The target was FliS, a bacterial flagellar secretion chaperone.

Target sequence: MNAYMNQYQTNQILTASPEQILIMLYDGAIRFCRQAIAASDNGNITMKLERISKTFAIITEFSNSLNHEIGGDIAGDLDGLYHFMLRELNHARKDTTGEHLRNVEKLLVDLRLTWGEAVEINKREQGMTALQQPDAEQSVQMPVKRLSAAG

Starting nanobody, numbered sequentially along the chain: EVQLLESGGGEVQPGGSLRLSCAASGFDIEFFVMSWYRQAPGKQREWVSTISYIGTTVYAESVKGRFTISRDNAKNTLYLQMSSLRAEDTAVYYCAALDENNLLSLLTGRPEMDYWGQGTLVTVKP

All structures and binding effects described here were computed, and none was measured in an experiment.

The first round changed V to G at binder position 58, in CDR2, where the valine had rested against the target's Q20 and M24. The model said this weakened the interface, and the starting design remained the incumbent. The variant could not be placed on the target with confidence, so there were no new contacts to read. Glycine has no side chain and loosens the backbone, and either effect could have mattered.

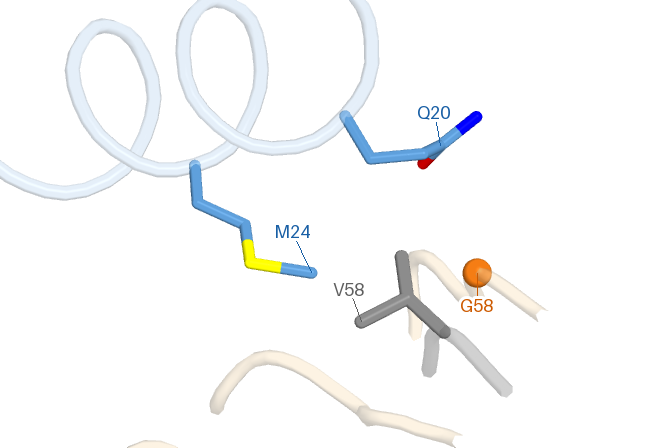
V to G at position 58 beside target Q20 and M24, with the old side chain in gray, the new residue in orange and the target's residues in blue. These views use one predicted model apiece and draw its polar contacts as dashes; the description keeps to bonds found in a majority of the models.

Next came F to D at position 31, in CDR1, where the phenylalanine had only grazed the target's R31. Swapped into the incumbent, the edit greatly boosted predicted binding and was carried forward. The aspartate formed a salt bridge with that arginine, suggesting that an opposite charge made much better use of it than a ring did. Elsewhere, binder E100 gained contact with target K54 and binder R110 with target I13, while some contacts with target Q20 and Y8 disappeared.

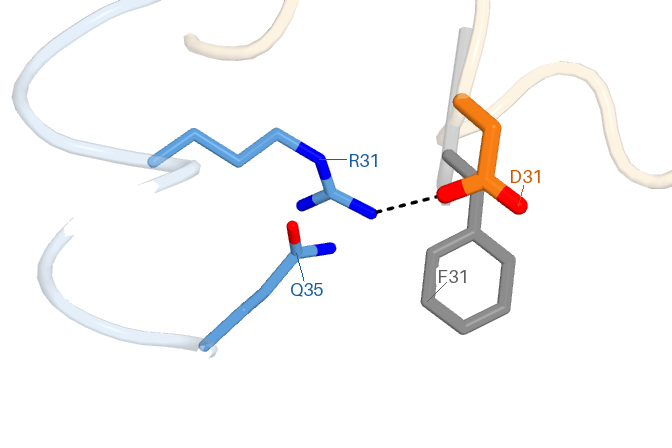
F to D at binder position 31, with target R31 and Q35.

The third round tried S to T at position 52, in CDR2. The serine had touched target M24 and D27 and hydrogen-bonded to the latter. Predicted binding went up, and T52 joined D31 in the incumbent. Threonine kept the same local contacts, and its extra methyl group may have steadied the hydrogen-bonding hydroxyl. Farther away, the binder's framework residues R45 and W47 gained backbone hydrogen bonds with target I13, and R45 also settled against target Q12.

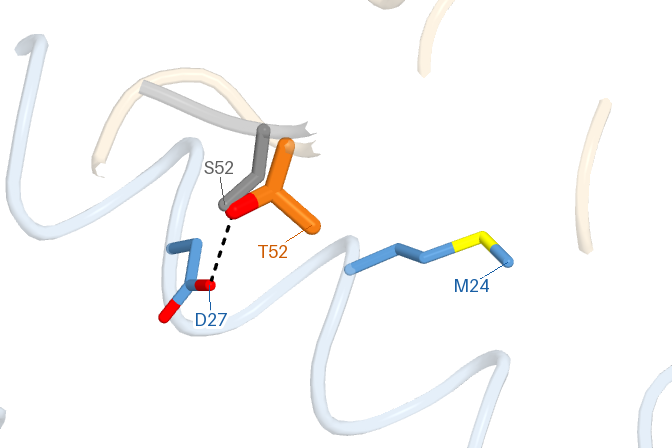
S to T at position 52, with target M24 and D27.

In CDR3, the edit R to M at position 110 replaced an arginine that had leaned on target I13. With this edit, the binder's engagement was expected to be impaired, and the incumbent stood. Methionine touched target T15 instead, and the binder shifted. Its framework moved toward target L14, giving up the contacts of Y37 and R45 with target Q12 and the backbone bond from R45 to target I13. The arginine may have helped hold this target loop in register.

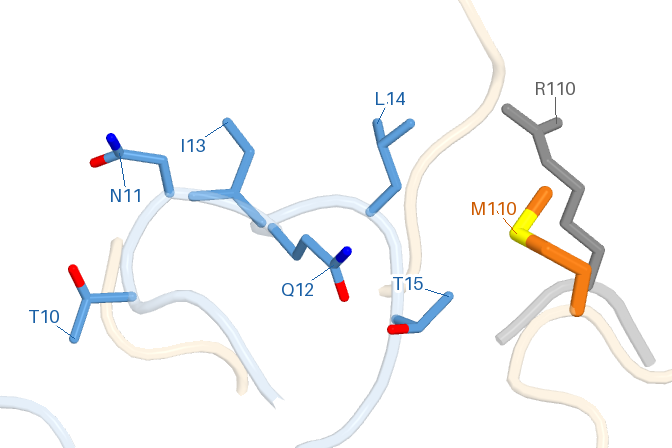
R to M at position 110, with the target loop from T10 to T15.

The fifth round changed V to E at position 58, again replacing the valine that lay against target Q20 and M24. The model said the interface was much weaker, so valine stayed. Glutamate still touched both residues and even hydrogen-bonded to Q20, but the binder moved, and its Y37 and R45 lost their hold on the target loop. A charge probably sat poorly beside methionine. Together with the glycine result, this suggested a preference for a compact, nonpolar side chain.

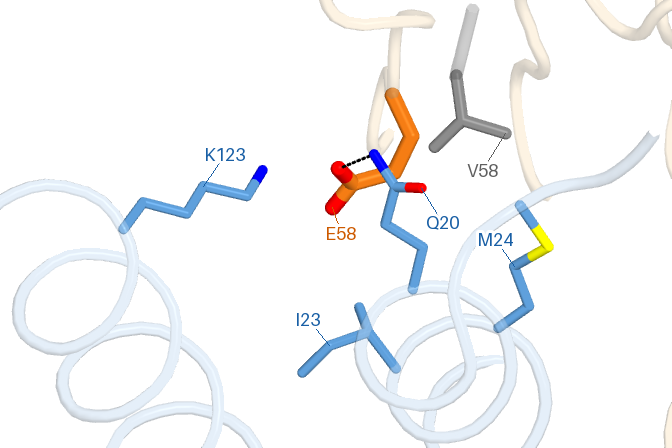
V to E at position 58, with target Q20, I23, M24 and K123.

The following edit was L to W at position 106, a CDR3 leucine in contact with target L14 and M24. Placed in the incumbent, it severely impaired modelled binding and was dropped. Tryptophan kept only the M24 contact, and the binder changed position. Its L104 and L107 picked up contacts, but Y37 and R45 again came away from the target loop. The large ring was probably too bulky for the space leucine had filled.

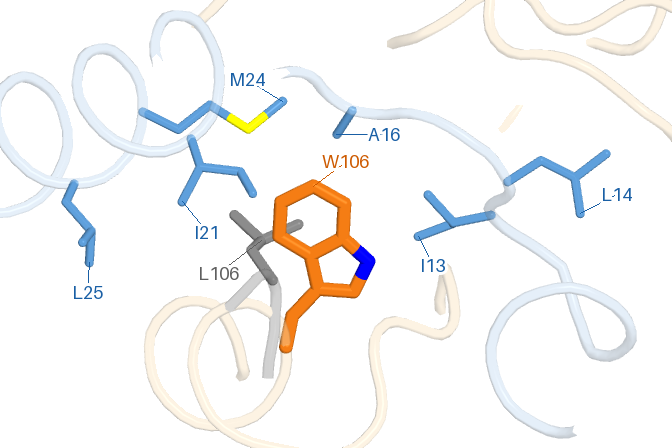
L to W at position 106, with nearby target residues including L14, I21, M24 and L25.

The seventh round tried L to T at position 106, starting from the same leucine against target L14 and M24. Predicted binding went down sharply, and leucine was retained. Threonine made no lasting contact with the target. Binder Y37 traded target Q12 for L14, and binder R45 lost its loop contacts. With both a larger and a smaller, more polar replacement faring badly, the site seemed to need a hydrophobic group of about leucine's size.

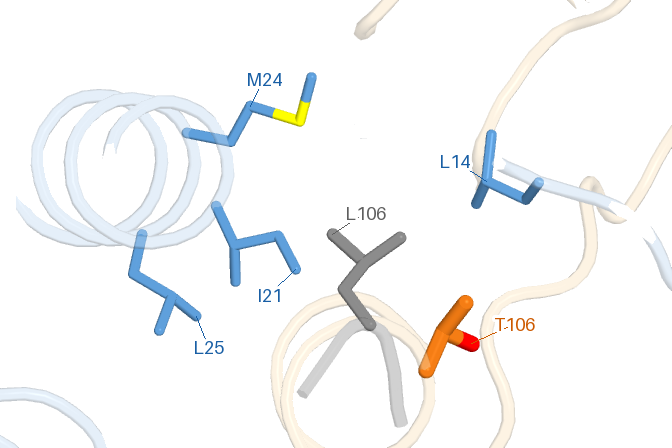
L to T at position 106, with target L14, I21, M24 and L25.

Then came D to W at position 31, replacing the aspartate that formed a salt bridge with target R31. The binder was predicted to engage less well with this edit, so aspartate stayed. Tryptophan lay against the arginine but could not supply an opposite charge. Aromatic rings can pair favorably with arginine, yet both tried here ranked below aspartate, which pointed to charge as the useful feature.

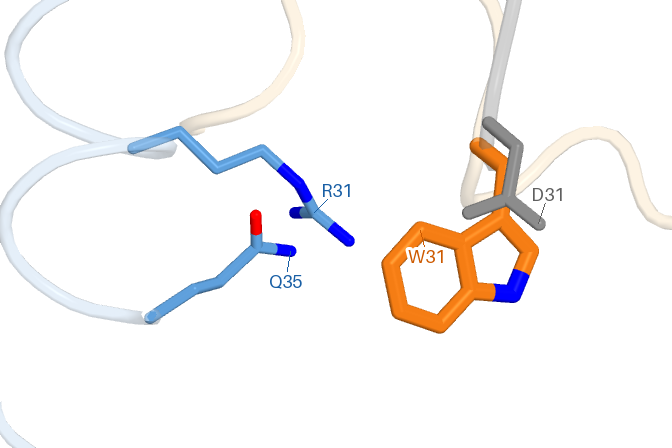
D to W at binder position 31, with target R31 and Q35.

The ninth round changed Y to R at position 59, in CDR2, where the tyrosine had made a backbone hydrogen bond to target Q20. The model said the interface was left about as strong as before, and the incumbent was kept. Arginine made the same bond. A contact through the main chain need not depend on the side chain, which probably explained the tolerance.

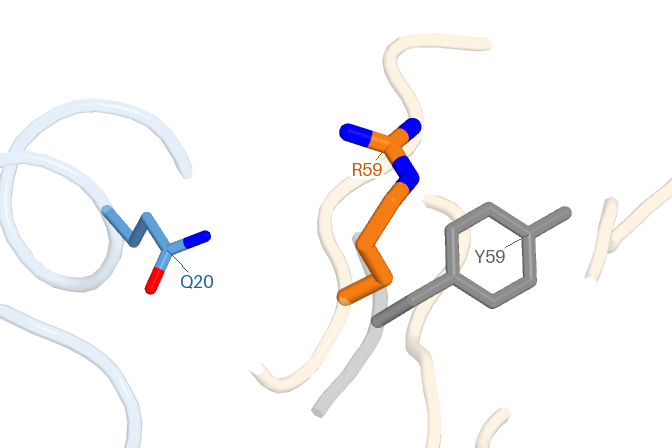
Y to R at position 59, with target Q20.

Back in CDR3, L to A at position 103 replaced a leucine nestled against target L25 and F32. Swapped into the incumbent, the edit greatly impaired computed binding and was discarded. Alanine had no stable contact with the target, the binder shifted, and the loop contacts of its Y37 and R45 were lost. A lone methyl group was probably too short to reach this hydrophobic patch, which appeared to help seat the whole binder.

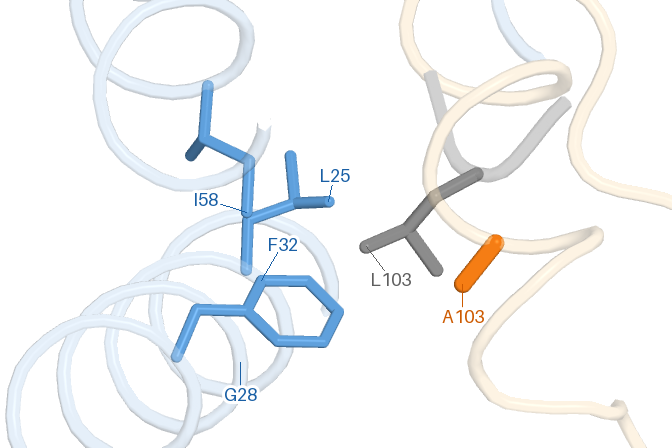
L to A at position 103, with target L25, G28, F32 and I58.

The eleventh round tried I to P at position 54, in CDR2, where isoleucine had touched target D27. Predicted binding went down, and the edit was set aside. Proline still touched D27, but binder Y37 and R45 lost their loop contacts while W47 gained a backbone bond to target L14. The local contacts did not explain the decline, though proline's restricted backbone may have altered how CDR2 sat.

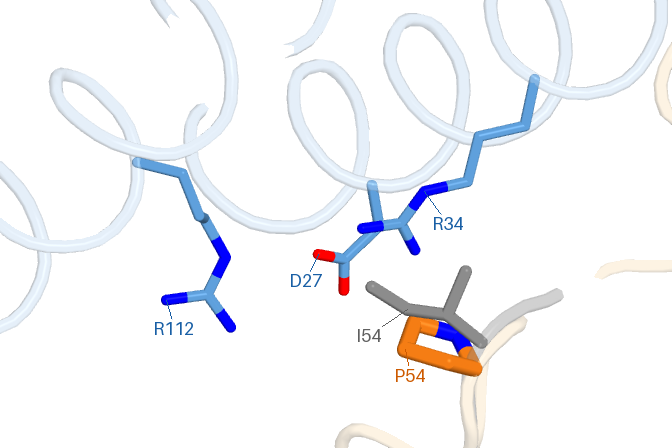
I to P at position 54, with target D27, R34 and R112.

The next round tried I to L at position 54, replacing the same isoleucine beside target D27. With this edit, engagement was expected to be enhanced, and L54 entered the incumbent alongside D31 and T52. Leucine kept the D27 contact and also reached target I30. The two side chains are the same size but branch at different points, so shape probably gave leucine access to the extra hydrophobic surface.

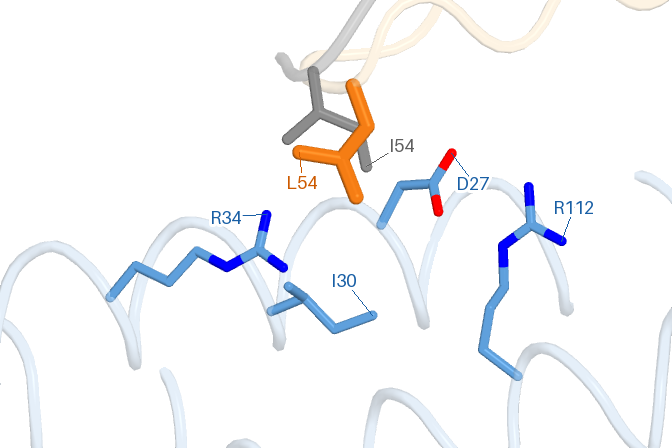
I to L at position 54, with target D27, I30, R34 and R112.

The edit T to S at position 108 concerned a CDR3 residue with no persistent target contact. The model said it left the interface essentially intact, and the incumbent did not change. Serine found no regular partner either, so the missing methyl group had presumably contributed little.

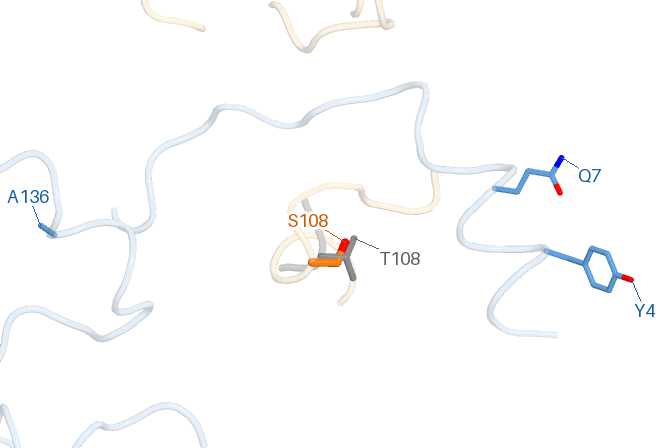
T to S at position 108, with target Y4, Q7 and A136.

The fourteenth round changed L to D at position 54, where leucine had lain against target D27 and I30. Introduced into the incumbent, the edit impaired predicted binding, and leucine stayed. Aspartate lost that packing and put a negative charge near D27, so repulsion probably added to the cost. The residue that had suited binder position 31, facing an arginine, here faced another acid.

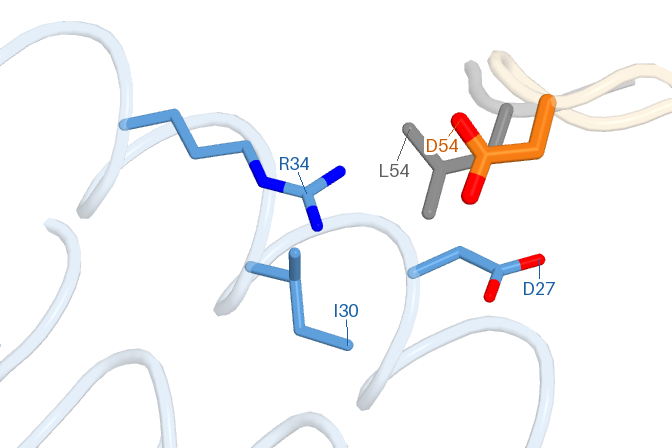
L to D at position 54, with target D27, I30 and R34.

Nearby in CDR2, T to S at position 56 replaced a threonine that hydrogen-bonded to target D27 and R112. Predicted binding stayed about level, and the incumbent kept its threonine. Serine made both bonds, suggesting that the hydroxyl did the work. The methyl group seemed dispensable here, although adding one had helped at position 52.

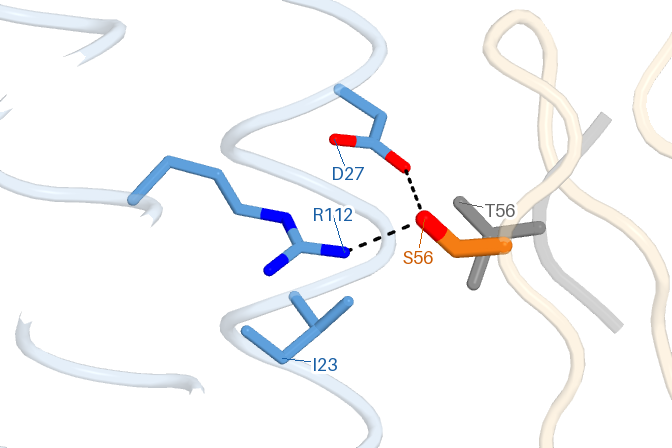
T to S at position 56, with target I23, D27 and R112.

The sixteenth round changed E to S at binder position 112, a CDR3 glutamate without a consistent partner on the target. With this edit, engagement was expected to be roughly preserved, and the incumbent stood. Serine likewise made no lasting contact, so neither the charge nor the length of this side chain appeared to matter much.

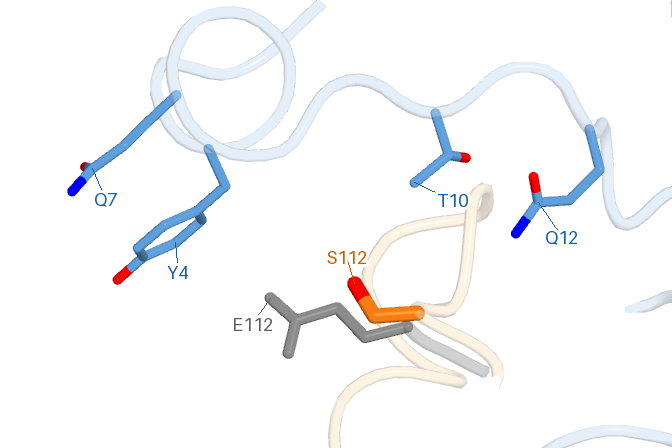
E to S at binder position 112, with target Y4, Q7, T10 and Q12.

The best design of the series carried F to D at position 31, S to T at position 52 and I to L at position 54. It ranked far above the start, and its interface was predicted with confidence.

Final sequence: EVQLLESGGGEVQPGGSLRLSCAASGFDIEDFVMSWYRQAPGKQREWVSTITYLGTTVYAESVKGRFTISRDNAKNTLYLQMSSLRAEDTAVYYCAALDENNLLSLLTGRPEMDYWGQGTLVTVKP

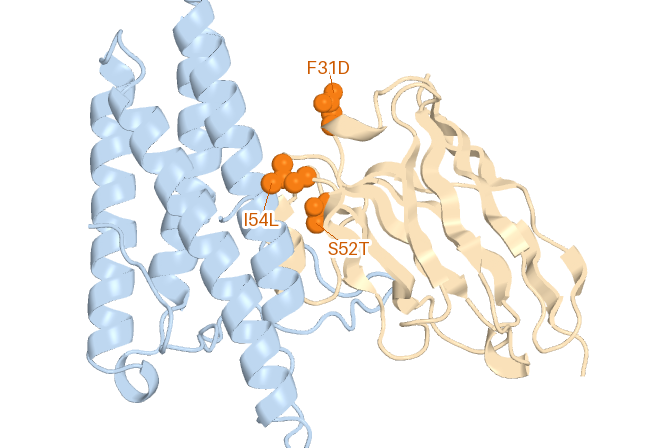
The whole final complex, with the target in pale blue, the binder in pale orange and the side chains that differ from the start as orange spheres.

The predictions favored a binder that covered the hydrophobic face of the target's helices with closely fitting side chains. That meant leucine at position 103 against target L25 and F32, leucine at 106 against M24, and valine at 58 against Q20 and M24. Binder L104 and L107 extended this surface, though neither was varied. Around it, the predictions favored an acid at position 31 facing target R31, leucine at 54 reaching target I30, and small hydroxyl side chains bonding to target D27, with threonine preferred at 52 and either threonine or serine at 56.

They also favored keeping arginine at binder position 110 and the framework's Y37, R45 and W47 against the target loop around Q12 and I13. Several poorer variants lost part of that arrangement, although no round isolated its contribution. Binder positions 59, 108 and 112 each tolerated the one replacement tried. The edits to avoid, by these predictions, were shrinking the leucine at 103 or 106, putting a bulky ring at 106, using glycine or glutamate at 58, placing proline or an acid at 54, and giving up the salt bridge at 31 for an aromatic contact.